# Designing a minibinder for a Mesorhizobium ParB/RepB/Spo0J family partition protein

Target sequence: MLEASLIENIARLDPDEVSQWETFSRLIKQGRTVPDIAATFGITELAVKRILALGDLLPKLREAYRRDEIDAETARHLTMASKAQQQDWLALLADPEQYPPRGFQLKQWLFGGSRFPPRWRSFQSRITPV

Starting binder sequence: SFLEFAKENYENATPEEFSDYVRNMPEDDFDKFMDVMRALPKPDEEEDMSIEEMLEIVRKTYKEDYGLSDEDTEILVELFKNLFKQYNQ

Modelled complex:
């Protein structure tokens, strides 16, 4: 009966990804897990994780994504960027003499150094076996 | 493709060579790579994760979420293993 009750209570997904992010983020804060959220909404854990990644965007960028002012490819790439890189991107957008990179050009801009993506560089700097 | 890069370079790829490839990675491969990166602990989280635990996340993502063969998955896992060891300077 628990399984039947769970099936009958599968939640309906919000139509846009930022609204889904708001819902999933609230559930995480309430102590729910990614597997539990995936089961609740009838989607994969990967789909839940991809939605939760929108939390890595600065609020201004995430709202621009909600309004379709930046496309999905650009938003996905910006989730890999540090907050400093996202601020730099926004500064380019605000400069009337410049255009921020998008799509493929954004990938080139983000990875323009010789090091592994900076998102987890500090995490990796002191890795030792335990 | 990323798998082809890994097959050719898994033993000896440097962080610089990898970063160069990531900048030019086909978008479909890059999407999957981003999923791996997002599954690893974030810098602002208080989480101590071993290399072996990180490699298991890599394995799960490619095998279970994207359906790569065991053989191809292990080549990618080995690439990441060698890179993780080299990112400590």
């Amino acid at each position: 009966m628990l399984e039947a009750s769970l099936i009958e209570n599968i939640a309906r997904l919000d139509p846009d990804e930022v609204s889904q992010w708001e819902t999933f983020s609230r559930l995480i804060k309430q102590g729910r897990t990614v597997p539990d959220i995936a089961a609740t909404f009838g989607i994969t854990e990967l789909a839940v994780k991809r939605i939760l990644a929108l939390g890595d965007l600065l609020p201004k960028l995430r709202e621009a994504y909600r309004r379709d002012e930046i496309d999905a490819e650009t938003a996905r790439h910006l989730t890999m960027a540090s907050k400093a890189q996202q601020q730099d991107w926004l500064a380019l957008l605000a400069d009337p003499e410049q255009y921020p990179p998008r799509g493929f050009q954004l990938k080139q801009w983000l990875f323009g150094g010789s090091r592994f993506p900076p998102r987890w560089r500090s995490f990796q700097s002191r890795i030792t076996p335990v | 493709s990323f798998l082809e890069f890994a097959k050719e370079n898994y033993e000896n790829a440097t962080p610089e060579e990898f970063s160069d490839y990531v900048r030019n990675m086909p978008e479909d491969d890059f999407d999957k790579f981003m999923d791996v990166m997002r599954a690893l602990p974030k810098p602002d989280e208080e989480e101590d994760m071993s290399i072996e635990e990180m490699l298991e996340i890599v394995r799960k993502t490619y095998k279970e979420d994207y359906g790569l063969s065991d053989e191809d998955t292990e080549i990618l896992v080995e690439l990441f293993k060698n890179l993780f060891k080299q990112y400590n300077q």

Every structure and binding outcome here comes from prediction, and none has been measured.

## Mutant 1

Is E27R a replacement I'd regret ordering?

Result: Probably; predicted binding is worse than for the starting design. In binder helix 3, E27 forms a salt bridge with target K107 but sits near the like-charged target E73. Arginine reverses these charge relationships, but the mutant cannot be placed reliably on the target, so the cause is uncertain.

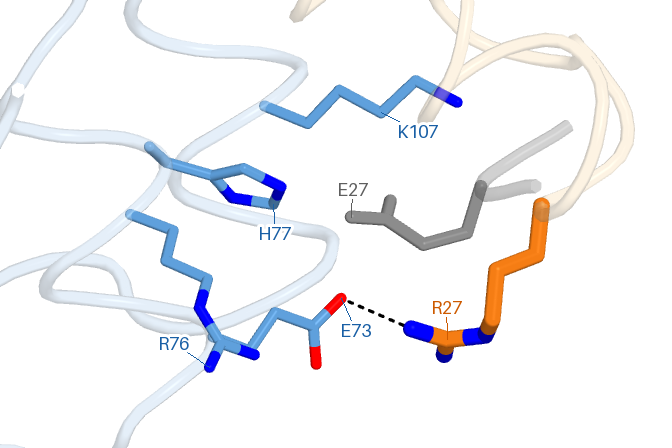
E27R with target E73, R76, H77 and K107, showing the old side chain in gray, the new in orange and target residues in blue. Throughout, dashed lines are the polar contacts of just the one model drawn; a bond that most other predictions lack is treated as absent in the text.

## Mutant 2

What happens to binding with D35W, D65Y and N88D?

Result: It likely goes down, so the starting design stays. The replacements remove binder D35, which pairs with target R50, and N88, which rests against target I127; binder D65 has no stable contact. No dependable complex is predicted, and the individual effects cannot be separated.

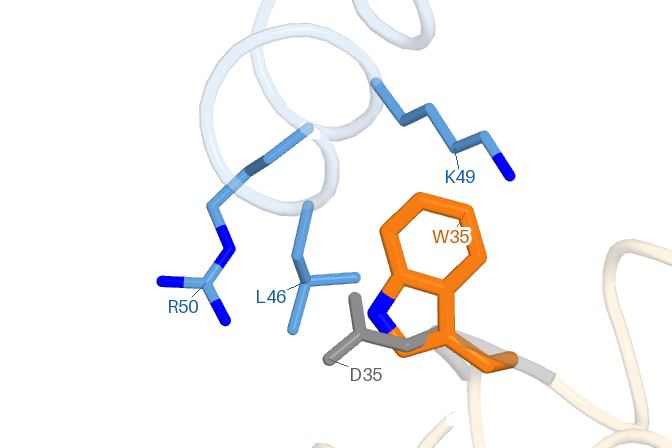
D35W with target L46, K49 and R50.

## Mutant 3

What happens to affinity when R38V is introduced into the binder?

Result: Predicted affinity rises, and R38V is carried forward. In binder helix 3, R38 hydrogen-bonds to target T79 but brings a positive charge close to target R50. Valine keeps the packing against target A53 and also packs against T79. Relief from repulsion plausibly outweighs the lost hydrogen bond.

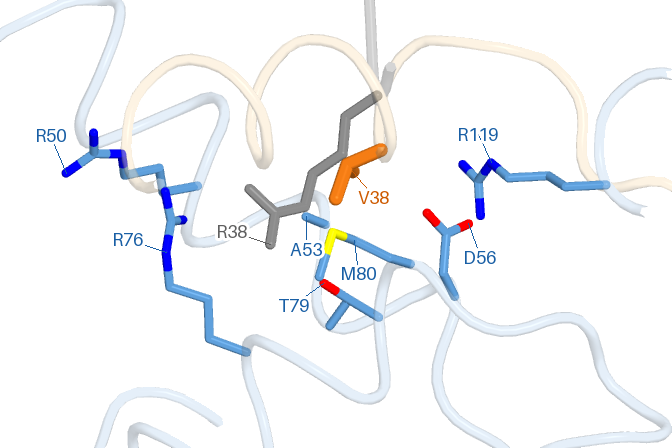
R38V with target R50, A53, T79 and their neighbours.

## Mutant 4

Should the mutant with D35E, P43Y and D48E be considered a gain-of-binding variant?

Result: No, it is predicted to lose binding relative to the best design so far. Binder E35 keeps the salt bridge to target R50 but not to R76. In the binder loop, Y43 hydrogen-bonds to target R121 while giving up proline's contacts with target R119 and R126. Binder position 48 has little contact either way, so the other replacements are likelier causes.

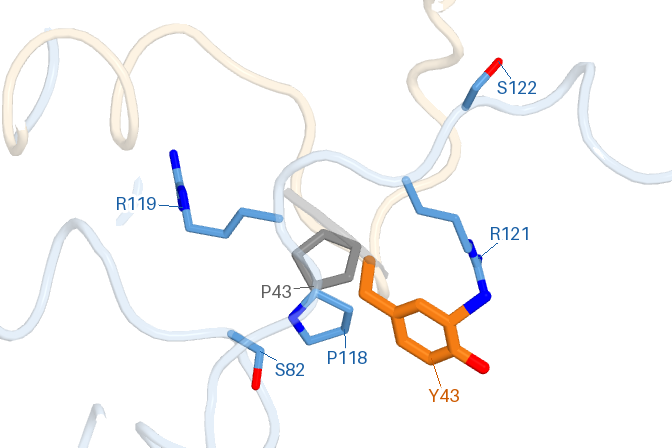
P43Y with target P118, R119 and R121.

## Mutant 5

Would I regret ordering S19R, F33L and D44E together?

Result: No, predicted binding improves greatly, and all three are kept. The binder shifts, and its R19 in helix 2 lies against target S114 and F116, bonding to the backbone of G113 where serine bonded to F111. Binder position 33 moves from target F111 to W120, while position 44 leaves target K83. Binder F18 and V22 gain packing on target F123 and W120, respectively. A better fit to these aromatic residues may explain the gain, though no single replacement can be credited.

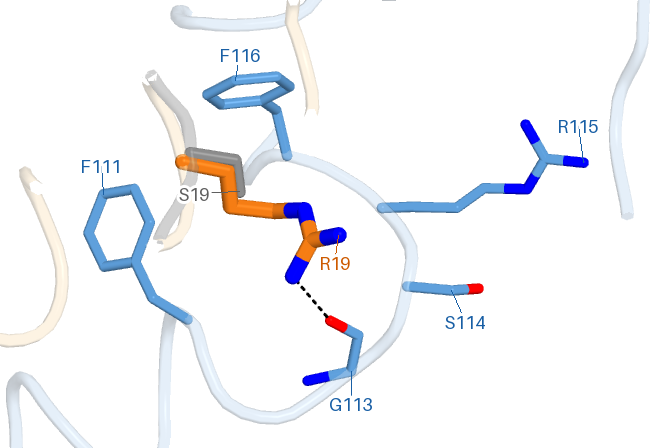
S19R with target F111, G113, S114 and F116, the old binder laid onto the new pose.

## Mutant 6

What happens to binding in the mutant with P15L, V22I, E27R and Y66H?

Result: It likely goes up, and all four are carried forward. Binder position 15 trades target S125 for F123, I22 keeps valine's contacts with target K107, F111 and W120, and H66 only grazes the target. Binder R27 now forms a salt bridge with target E73 and lies against F104. Since E27R alone is unfavorable in mutant 1, either its effect depends on the surrounding design or the other replacements compensate.

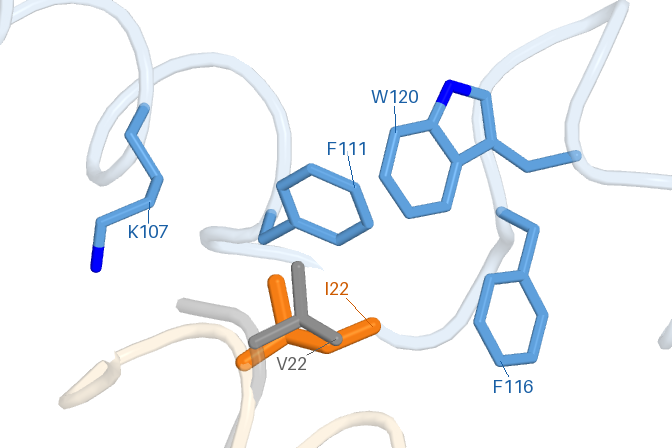
V22I with target K107, F111, F116 and W120.

## Mutant 7

What happens to affinity when L15E, L33F and D35E are introduced?

Result: Predicted affinity falls sharply. Binder E15 exchanges hydrophobic contact with target F123 for a hydrogen bond to Q124. Binder F33 and E35 keep their predecessors' partners, but nearby F30 loses target W120 and binder M34 loses target R76. Disturbed packing may be responsible, although new packing appears elsewhere.

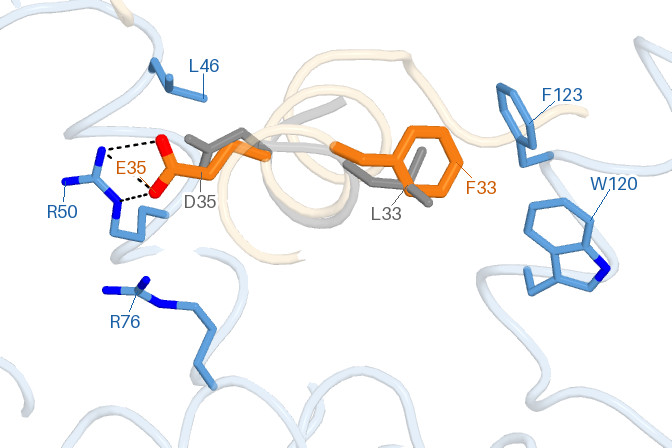
D35E and L33F with target L46, R50, R76, W120 and F123.

## Mutant 8

Do R27D, M34N, D35S and L40Y make a gain-of-binding variant?

Result: No, predicted binding is far worse, and no reliable complex emerges. In the best design so far, binder R27 pairs with target E73, binder D35 pairs with target R50 and R76, and binder M34 nestles against target R76, H77 and M80. Binder L40 is peripheral. Removing complementary charges and a hydrophobic side chain together probably undermines helix 3's fit.

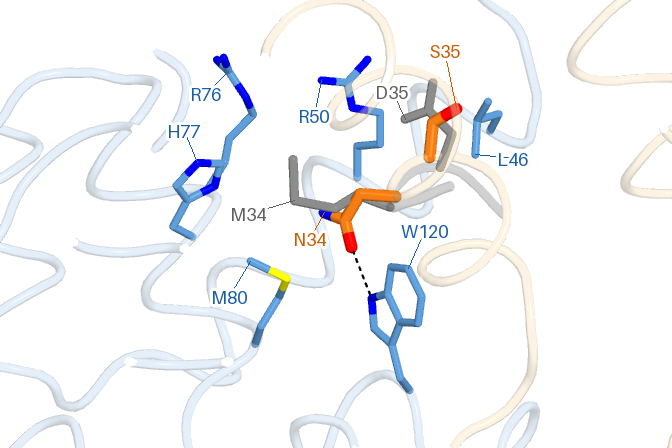
M34N and D35S with target R50, R76, H77 and M80.

## Mutant 9

Is D35V something I'd regret ordering?

Result: Probably; predicted binding gets much worse. Valine still touches target L46 but cannot make aspartate's salt bridges to target R50 and R76. Other contacts also go, including binder K60's pairing with target E45. This isolated replacement suggests that the negative charge at binder position 35 matters greatly.

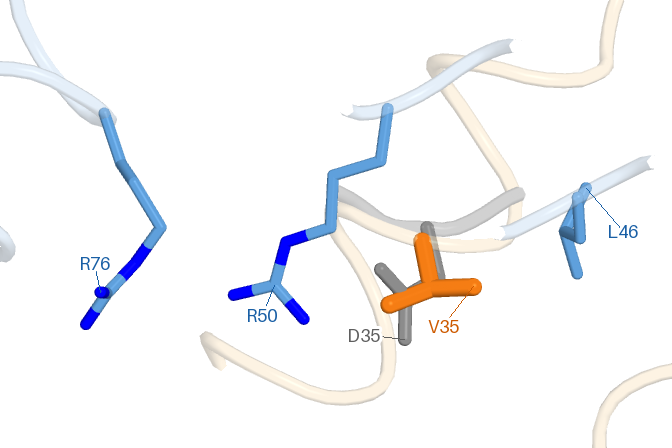
D35V with target L46, R50 and R76.

## Mutant 10

What happens to binding with R19E, R27E and A39D?

Result: It likely drops a long way. Binder E19 loses arginine's hydrogen bond to the target S114 backbone, and binder L15 and F18 leave target F123. Binder E27 regains target K107 but again faces the negative E73. New salt bridges, including binder D39 with target K49, apparently do not compensate.

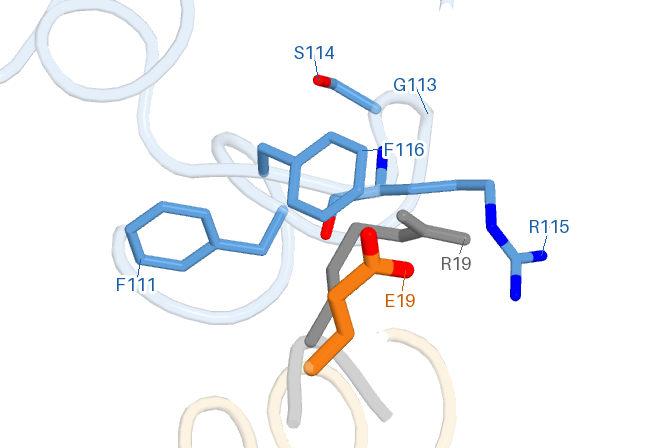
R19E with target F111, S114 and F116.

## Mutant 11

How does affinity respond to R19Q, F30K, M37T and V38F?

Result: Predicted affinity falls steeply, with no trustworthy placement of the binder. Beforehand, binder F30 sits among target H77, F104, K107, F111 and W120, where a charged lysine would probably fit poorly. The other replacements also alter interface residues, including binder M37 against target W120 and F123, so F30K cannot take sole blame.

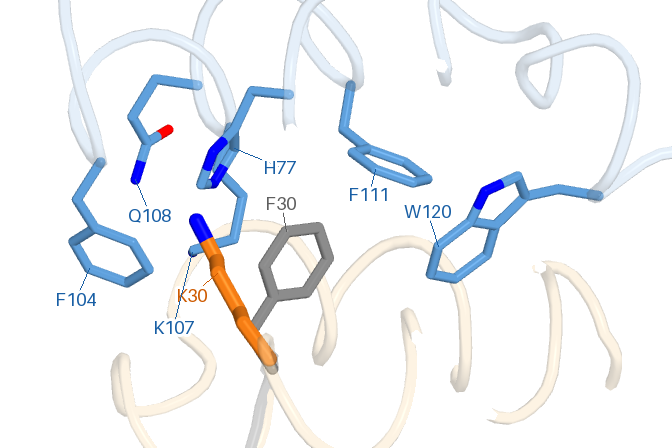
F30K with target H77, F104, K107, F111 and W120, the mutant laid onto the earlier design's pose.

## Mutant 12

Should I22D, R23H and E46S together count as a gain in binding?

Result: No, a large loss is predicted. Binder D22 keeps its backbone bond to target K107 but loses isoleucine's packing on target F111 and W120, a surface that probably disfavors a charge. Binder H23 contacts target Q108 but lacks arginine's hold on F111. In the binder loop, S46 loses the hydrogen bond to target S122.

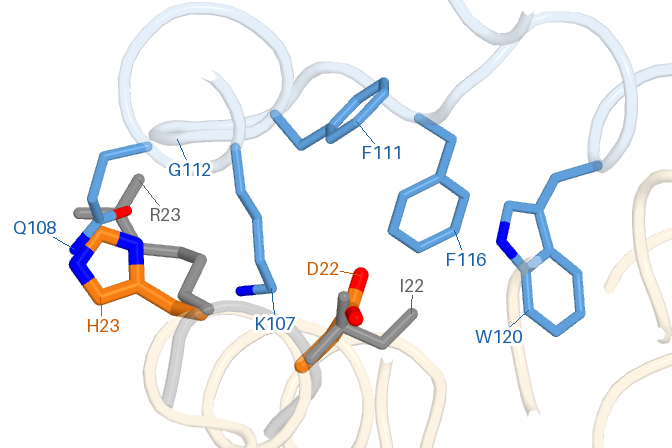
R23H and I22D with target K107, Q108, F111 and W120.

## Mutant 13

Would I regret ordering R27E, D35E, V38K and A39D?

Result: Probably; modelled binding is far weaker. Binder K38 gains a salt bridge to target D56, though it also approaches the positive target R119. Meanwhile, binder position 27 loses its pairing with target E73, position 35 loses target R50 and R76, and position 39 loses its backbone bond to target K49. These losses seem to outweigh lysine's new contacts.

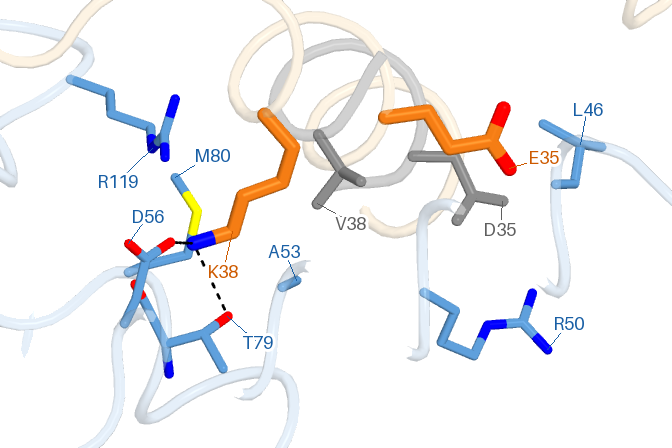
V38K and D35E with target L46, R50, D56, T79 and R119.

## Mutant 14

What happens to binding in the Q86V mutant?

Result: It likely stays put, and the replacement is not kept. In binder helix 5, glutamine only brushes target S125 and valine only brushes target I127, consistent with a position that contributes little.

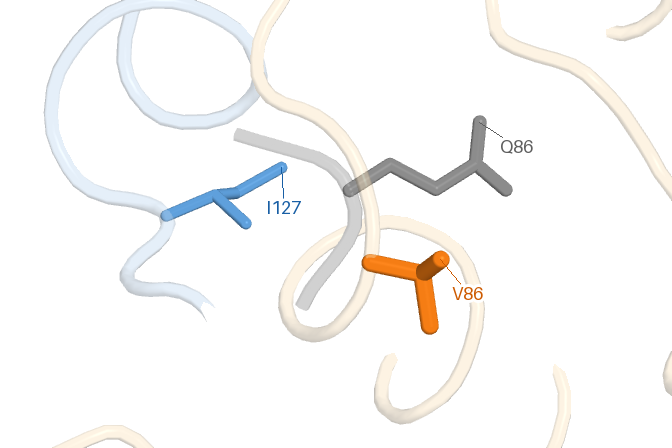
Q86V with target I127.

## Mutant 15

What happens to affinity when I22Y, M37A, D65I and F84N are introduced?

Result: Predicted affinity falls greatly. The binder shifts, and its Y22 contacts target F111 but no longer W120. Binder A37 lacks methionine's packing on target W120 and F123, while binder N84 loses target S122 and F123. Binder position 65 still meets target L46. Reduced coverage of the aromatic residues is a plausible cause.

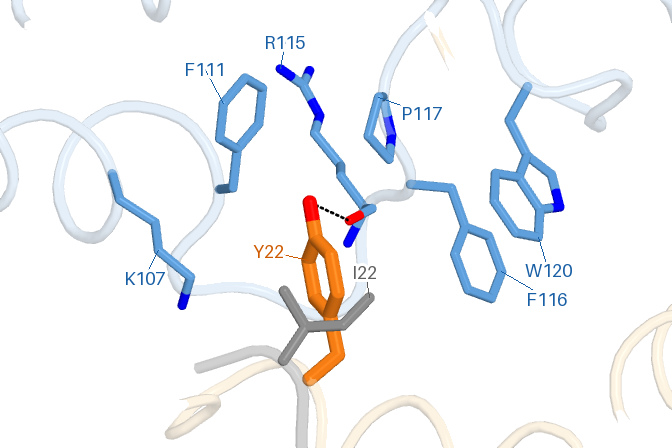
I22Y with target K107, F111, F116 and W120.

## Mutant 16

Should L40F be considered a gain-of-binding variant?

Result: No, it is predicted to lose binding. At this binder loop position, leucine and phenylalanine alike only skim target R119, so the contacts do not explain the decline.

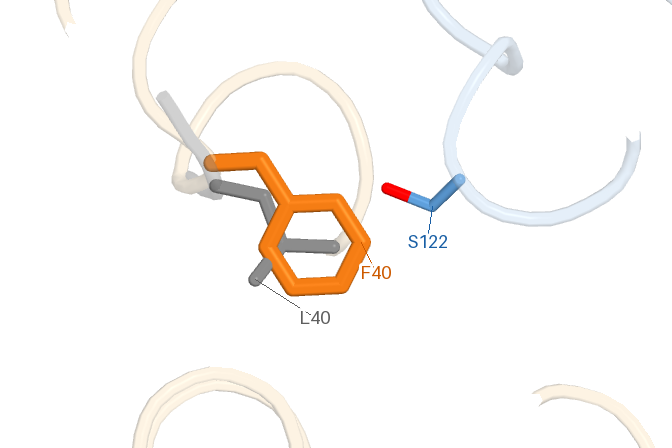
L40F with target S122.

## Mutant 17

Is the combination of F18W, I22Y and Y87F one I'd regret ordering?

Result: Probably; predicted binding gets worse. Binder Y22 reaches target F116 as well as F111 and W120, but loses the backbone bond to K107. Binder W18 gives up target F116 and F123, and binder F87 retains only target Q124. Lost packing around target F123 may be the common cost.

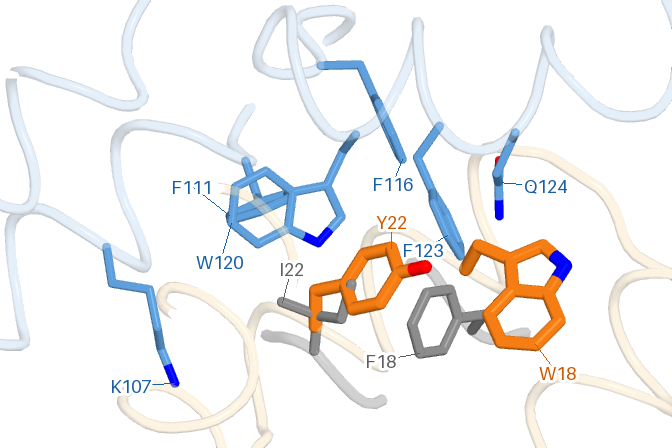
I22Y and F18W with target F111, F116, W120 and F123.

## Mutant 18

What happens to binding with R19I, Q86H and Y87L?

Result: It likely goes down. Binder I19 lies against target F111 and F116 but cannot make arginine's hydrogen bond to S114. Binder L87 keeps target F123 and trades Q124 and S125 for I127, while binder H86 makes no lasting contact. Binder L15, F18 and L83 all leave target F123, which may contribute.

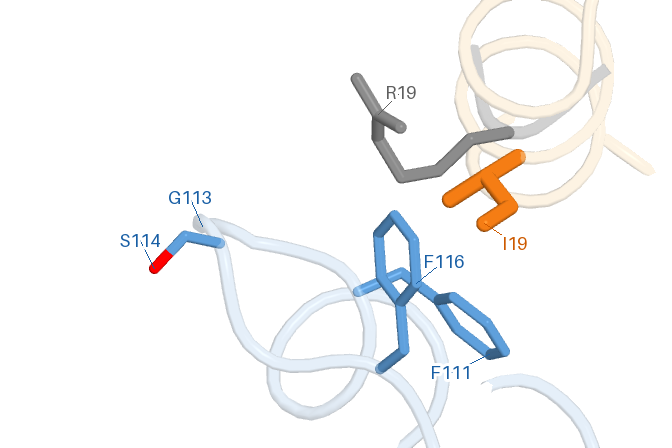
R19I with target F111, G113, S114 and F116.

## Mutant 19

What happens to affinity when F18I, R19H, M34F and M37Q are introduced?

Result: Predicted affinity falls sharply. The binder shifts: its I18 loses target F116 and F123, and its H19 bonds to the target backbone at R115 instead of S114. Binder F34 loses target H77, while binder Q37 hydrogen-bonds to target W120 but leaves F123. Poorer aromatic packing is again a plausible explanation.

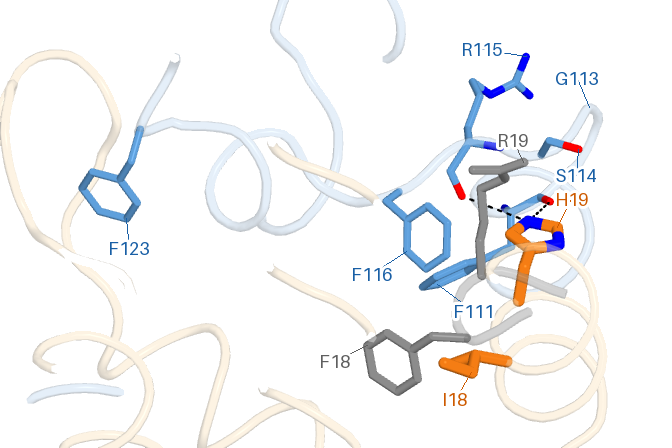
R19H and F18I with target F111, S114, R115, F116 and F123.

## What this target wants from a binder

The best design overall is mutant 6, which carries P15L, S19R, V22I, E27R, F33L, R38V, D44E and Y66H. It is predicted to bind far better than the starting design, with a confidently modelled interface.

Final binder sequence: SFLEFAKENYENATLEEFRDYIRNMPRDDFDKLMDVMVALPKPEEEEDMSIEEMLEIVRKTYKEDHGLSDEDTEILVELFKNLFKQYNQ

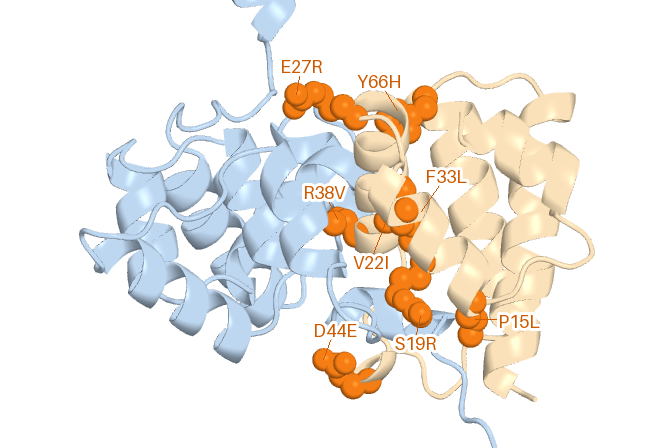
The final complex, with the target pale blue, the binder pale orange and side chains that differ from the start as orange spheres.

The predictions favor hydrophobic coverage of target F111, F116, W120 and F123. The binder supplies this through L15, F18 and I22 in helix 2, F30, L33 and M37 in helix 3, and F80, L83, F84 and Y87 in helix 5. Binder M34 extends the packing to target H77 and M80.

Around that surface, they favor matched charges. Single replacements support aspartate at binder position 35, facing target R50 and R76, and valine over arginine at position 38. Arginines at binder positions 19 and 23 bond to the target backbone, and binder R27 pairs with target E73, though support for these comes only from combined replacements.

The predictions argue against removing binder D35, and every mutant with glutamate there also fares worse. They disfavor combinations that put polar or charged residues at binder positions 15, 22, 30, 34, 37 or 84, or larger rings at 18 and 22, as well as phenylalanine at 40. In these models, a new salt bridge does not rescue a design that gives up its established packing and charge pairs.